# Fitting a minibinder to a ZrgA family zinc uptake protein

The binder covers a sheet on this bacterial ZrgA family zinc uptake protein, where small nonpolar side chains lie among charged and polar ones. It also reaches neighboring loops and a helical stretch near the target's N-terminus.

Target sequence: MGPDILMLAGAVLASSGLHTGDTGATQTPHSDHDAHPDHADHDGHEGHAAHVHGVGHLGVAIDADGRVEAEFETPGYNLFGFEREPRDADEARLVSEARSSLLAEGVVLRLDRDAGCAYLGGEIADTGYHDIRVTYRFDCAQPQRLRRIGTGVFEVFERFETIEAVLVSPDRQIGLDLTPSAPDHRLAP

Starting binder sequence: NEKILEELEELIKSIDEFAERLKKMGGLSPEFYERLLKIMRERVAKIMKEIEEEMEKEKKKKQ

The binder has 63 residues, forming two helices joined by a loop. All structures here are modeled, and each verdict on binding is a prediction drawn from them, not a measurement. Each mutant is made from the running best, initially the starting binder, and compared with it. Residues belong to the binder unless marked as the target's.

## 1. F18→A + G26→A

In the first helix, F18 rests on target V166, V168 and Q173, while loop residue G26 grazes target A50 and H57. What do two alanines do?

They are expected to hurt. A18 keeps only target Q173, the binder shifts, and M25 loses its backbone hydrogen bond to target H57. Uncompensated loss of packing or a stiffer loop could be responsible.

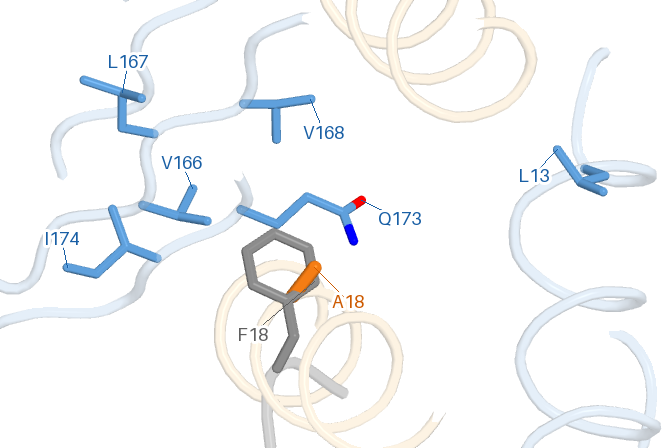
F18→A near target V166, V168 and Q173, with the old side chain gray, the new one orange and target residues blue. Dashes in these pictures mark polar contacts in a single prediction; the text counts only contacts that most of the models share.

## 2. L28→P + L36→A

L28 in the loop meets target H57 and E71, and L36 in the second helix covers target A61 and V168. How does replacing both leucines fare?

This is expected to hurt greatly. Both replacements merely brush the target, suggesting that neither covers the sheet as leucine does.

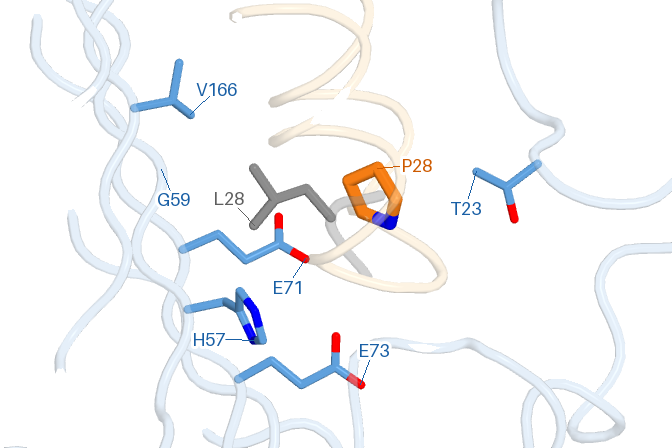
L28→P beside target H57 and E71.

## 3. I39→V + R41→L

On the second helix, I39 contacts target A61, I62, V168 and S169, and R41 skims target L6. What follows from valine and leucine?

Little change is expected, and the running best stays. V39 loses only target A61, while L41 makes no lasting contact. Valine's similar branching probably preserves enough packing.

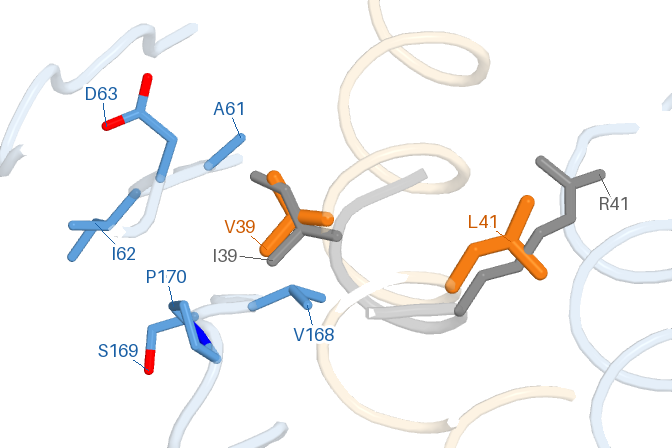
I39→V + R41→L with target I62, V168 and S169.

## 4. L28→R + P30→T

L28 lies against target H57 and E71, and P30 starts the second helix against target T20. How do arginine and threonine compare?

The pair is expected to hurt badly. The binder cannot be placed reliably, so contacts offer no explanation.

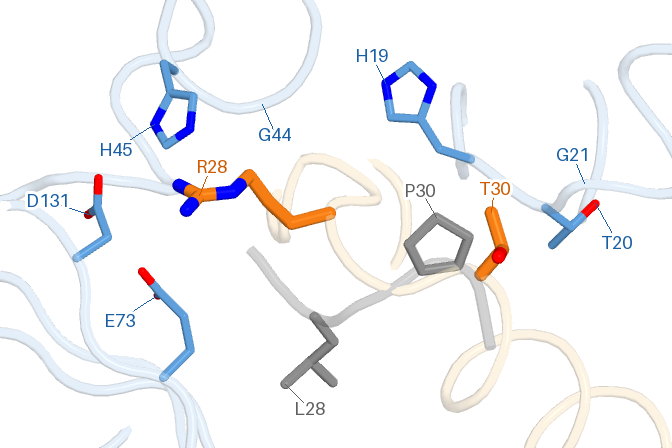
L28→R + P30→T, overlaid on the earlier pose, near target T20 and E73.

## 5. E9→W + K23→M + F32→M + R35→K

E9 has no stable partner, and K23 touches target S16. On the second helix, F32 spans target G59 to A61 and E69 to E71, while R35 forms a salt bridge with target E69. What do these four mutations do?

They are expected to help, and this mutant becomes the running best. M32 retains most of the ring's contacts, K35 keeps the salt bridge, and W9 and M23 touch only lightly. In the shifted pose, R43 gains hydrogen bonds to target P170 and Q173. Flexible methionine may let the binder settle, though no mutation is isolated.

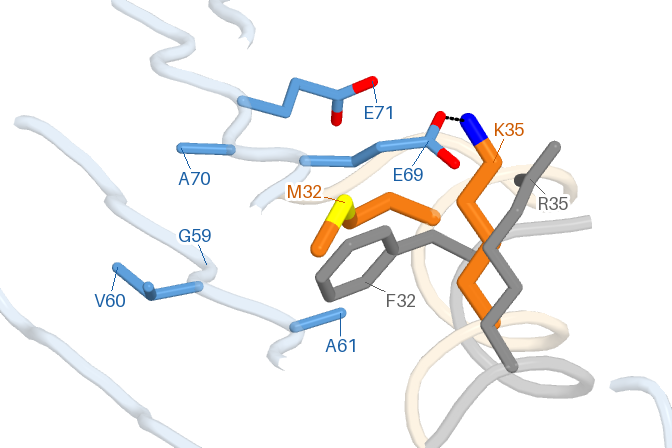
F32→M + R35→K over target G59, A61, E69 and E71.

## 6. I39→L + R43→Q

I39 sits on target A61, I62, V168 and S169. One turn along, R43 hydrogen-bonds to target P170, D171 and Q173. Do leucine and glutamine change the prediction?

Binding is expected to stay about level, and neither is kept. L39 retains target A61 and V168. Q43 bonds to target Q173 and the backbone of target S169 and R172, plausibly standing in for arginine.

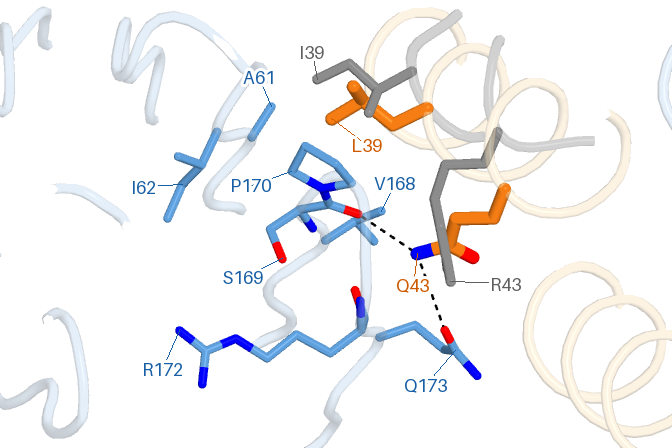
I39→L + R43→Q among target V168, S169, R172 and Q173.

## 7. L22→Y + I39→W

L22 in the first helix touches target V166, and I39 occupies the patch around target V168. What happens with aromatic rings at both?

They are expected to hurt severely. No dependable pose emerges, so crowding against the sheet is only a guess.

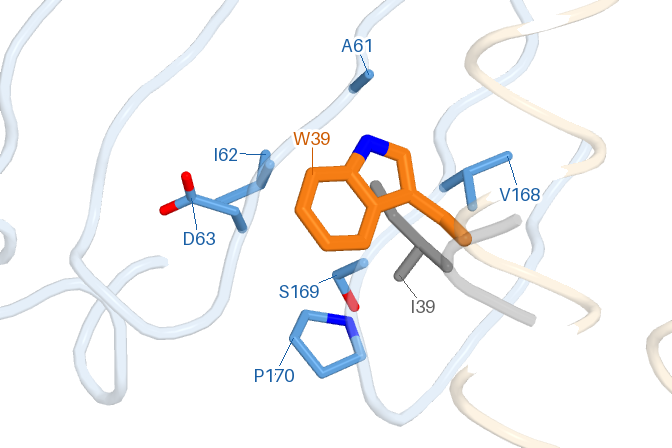
I39→W near target A61, I62 and V168.

## 8. G26→I + V44→S

G26 brushes target A50 and H57, while V44 in the second helix lacks a steady partner. How does this mutant fare?

It is expected to hurt greatly, although I26 now packs against target H48 and A50. The binder shifts, and R43 loses its bond to target Q173. The loop may need glycine's flexibility, or serine may weaken the helix.

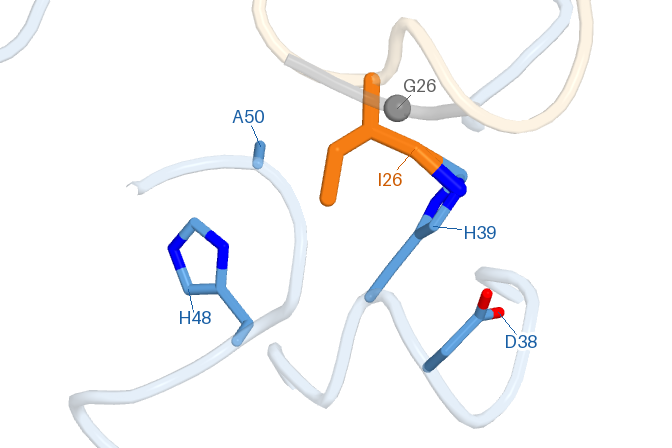
G26→I near target H48 and A50, with the old binder overlaid on the new pose.

## 9. G27→V + L28→P + I39→V + R43→W

G27 skims target A50, H57 and E73, and L28 covers target H57 to G59. I39 packs around target V168, and R43 bonds to target P170, D171 and Q173. What comes of changing all four?

The combination is expected to hurt sharply. V27 gains a backbone bond to target R133 and V39 keeps most contacts, but P28 barely reaches the sheet and W43 makes no hydrogen bonds. Those losses probably dominate.

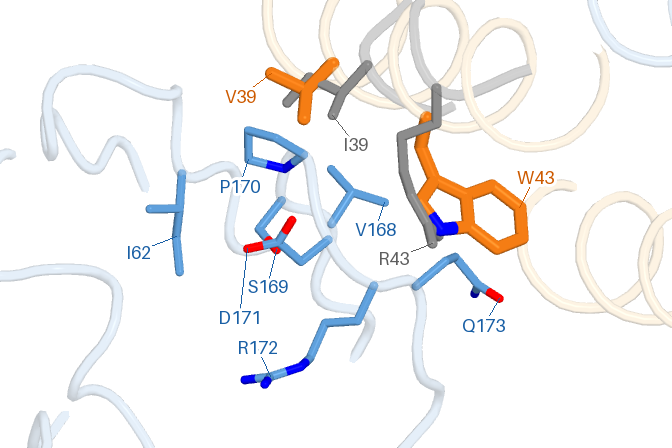
R43→W + I39→V beside target V168, D171, R172 and Q173.

## 10. G27→E + E34→M + L37→M + R43→Q

G27 lightly touches the surface around target H57, and R43 bonds to target P170, D171 and Q173. E34 and L37, on the second helix, have no steady contacts. What is the effect?

These mutations are expected to hurt badly and leave no trustworthy pose. Q43 was tolerated in mutant 6, so suspicion falls elsewhere, perhaps on E27's negative charge near target E73.

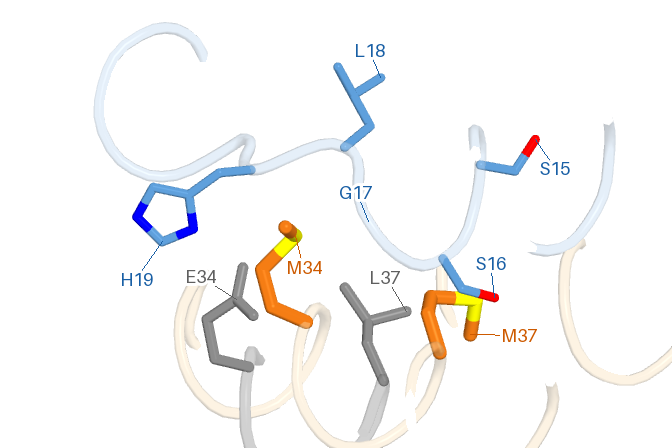
E34→M + L37→M, overlaid on the earlier pose, near target S15, S16 and L18.

## 11. I12→F + L36→A + L37→I + I51→V

Of these helical residues, only L36 steadily touches the target, at its A61 and V168. How do four nonpolar exchanges fare?

Together they are expected to hurt greatly. F12 reaches target L8, but A36 only grazes target V168, and I37 and V51 remain unengaged. As in mutant 2, alanine may leave a gap over the sheet.

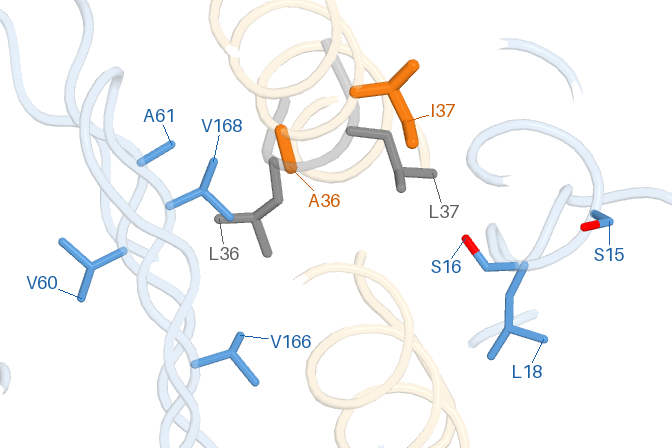
L36→A + L37→I with target A61, V166 and V168.

## 12. I15→V + L28→F + L36→H + R43→G

I15 grazes target Q173, L28 covers target H57 to G59, and L36 meets target A61 and V168. R43 bonds to target P170, D171 and Q173. What does this set do?

It is expected to hurt heavily, even though V15 reaches target V12 and F28 extends its contacts. H36 puts a polar ring on the same nonpolar partners, and G43 loses arginine's hydrogen bonds. Either could outweigh the added packing.

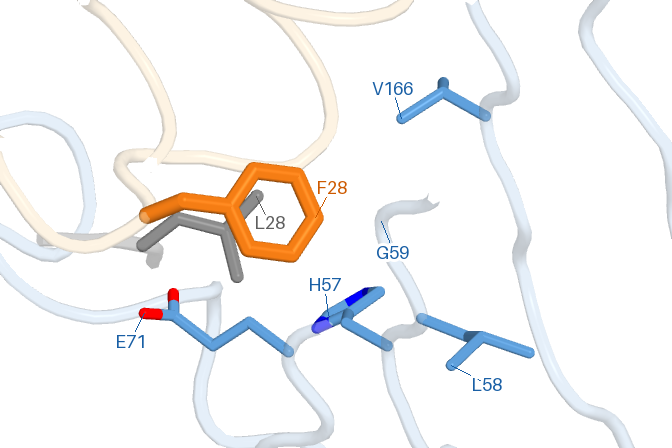
L28→F near target H57, E71 and V166, with the old binder overlaid on the new pose.

## 13. W9→P + F18→Q

W9 brushes target D4, and F18 lies on target V166, V168, Q173 and I174. How does the first helix take proline and glutamine?

The pair is expected to hurt severely. P9 has no stable contact, and Q18 keeps only target Q173, without a hydrogen bond. Proline may disrupt the helix, compounding the lost packing.

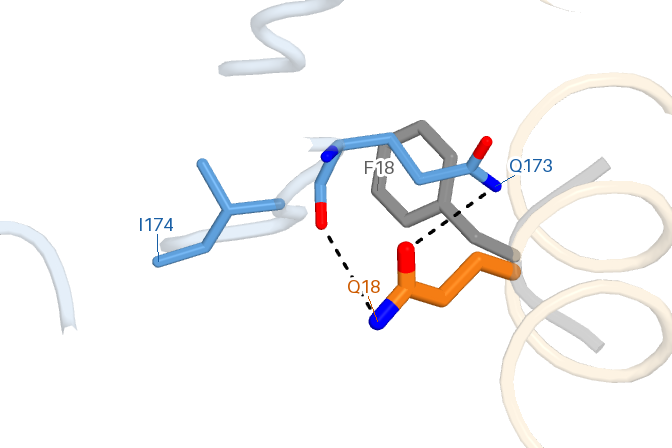
F18→Q near target Q173 and I174, with the old binder overlaid on the new pose.

## 14. E6→D + G26→S + L28→Q + L37→H

Helical E6 and L37 lack steady partners, G26 skims target A50 and H57, and L28 covers target H57 to G59. What do polar replacements bring?

They are expected to hurt greatly, with no reliable placement to inspect. Losing the loop's leucine and a glycine is one possible cause.

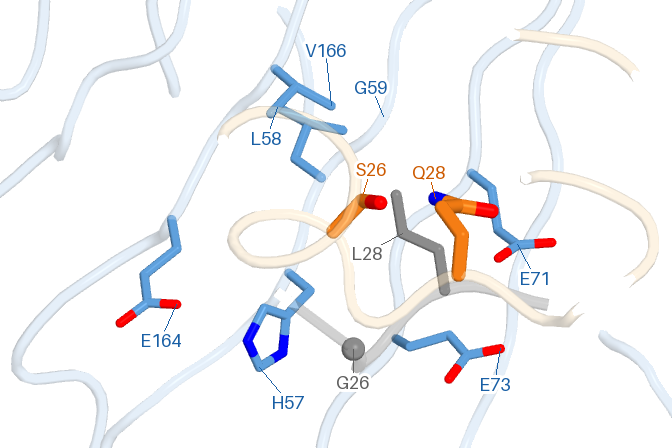
L28→Q + G26→S, overlaid on the earlier pose, near target H57, G59 and E71.

## 15. W9→E + F18→N

W9 lightly touches target D4, while F18 contacts target V166, V168, Q173 and I174. What about glutamate and asparagine?

This mutant is expected to help and becomes the running best. N18 hydrogen-bonds to target Q173, and the restored E9 packs against target L8. The shifted first helix also gains contacts through L11, I12 and K13. Asparagine's shorter reach may position its amide better than glutamine's, but mutant 13 also differed at position 9.

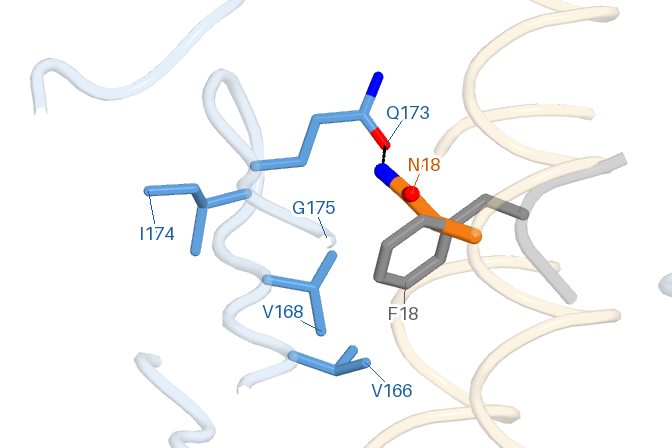
F18→N beside target V166, V168 and Q173.

## 16. I12→L + I15→N + L28→H + P30→E

I12 now rests on target L8 and A9, and L28 on target H57 and E71. I15 grazes target V12 and Q173, and P30 target T20. How do the replacements compare?

They are expected to hurt badly. N15 bonds to target Q173, but L12 and H28 make only glancing contacts and E30 no steady one. Lost nonpolar packing probably outweighs the new bond.

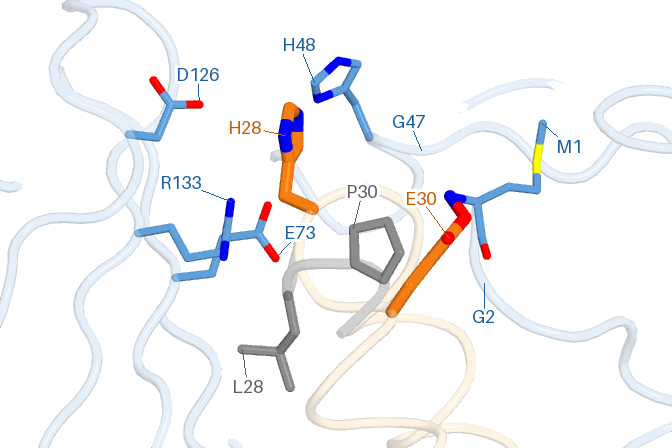
L28→H + P30→E near target G47, E73 and R133, with the old binder overlaid on the new pose.

## 17. L11→M + L37→A + I39→A + R43→A

L11 touches target P189, L37 target S15, and I39 target A61, V168 and S169. R43 bonds to the backbone of target P170. What do methionine and three alanines do?

The mutant is expected to hurt greatly. M11 and A37 disengage, A39 keeps only target V168, and A43 touches target P170 without bonding. The alanines are probably too short to hold the second helix against the target.

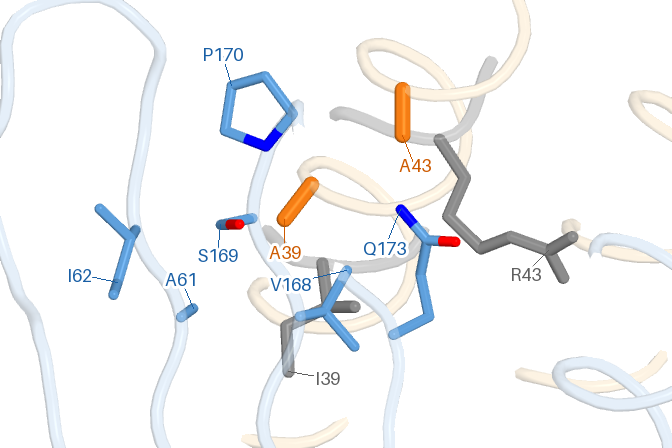
R43→A + I39→A near target V168 and P170, with the old binder overlaid on the new pose.

## What the target wants

The overall best is mutant 15, predicted to bind far better than the start. It carries F18→N + K23→M + F32→M + R35→K.

Final sequence: NEKILEELEELIKSIDENAERLMKMGGLSPEMYEKLLKIMRERVAKIMKEIEEEMEKEKKKKQ

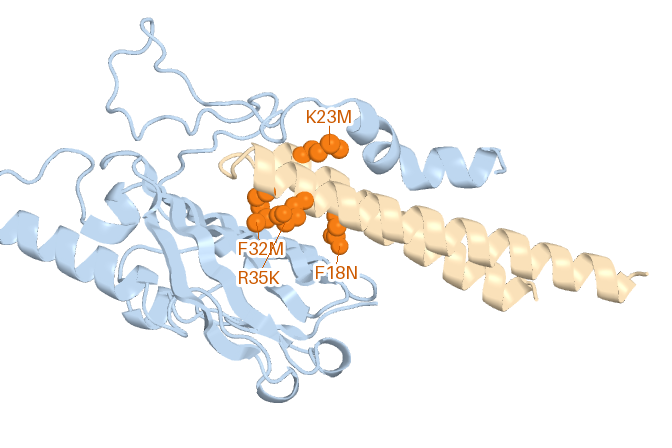
The final complex, with the target pale blue, the binder pale orange and side chains that differ from the start as orange spheres.

The predictions favor medium-sized nonpolar side chains over the sheet: L28 against target H57 and E71, M32 along target E69 to E71, and L36 and I39 over target A61 and V168. Position 39 appears to tolerate valine or leucine. L22 and M25 cover target V166, while I12 meets the target's N-terminal helix.

Around this patch, they favor matched polar groups: N18 with target Q173, S29 with target E71, a positive charge at 35 with target E69, and a hydrogen-bond donor at 43 for the loop around target P170.

They disfavor replacing L28 or the loop glycines, alanine or histidine at 36, very small or bulky residues at 39, and proline within the first helix. Every mutant combined several mutations, so these preferences for individual positions remain inferences.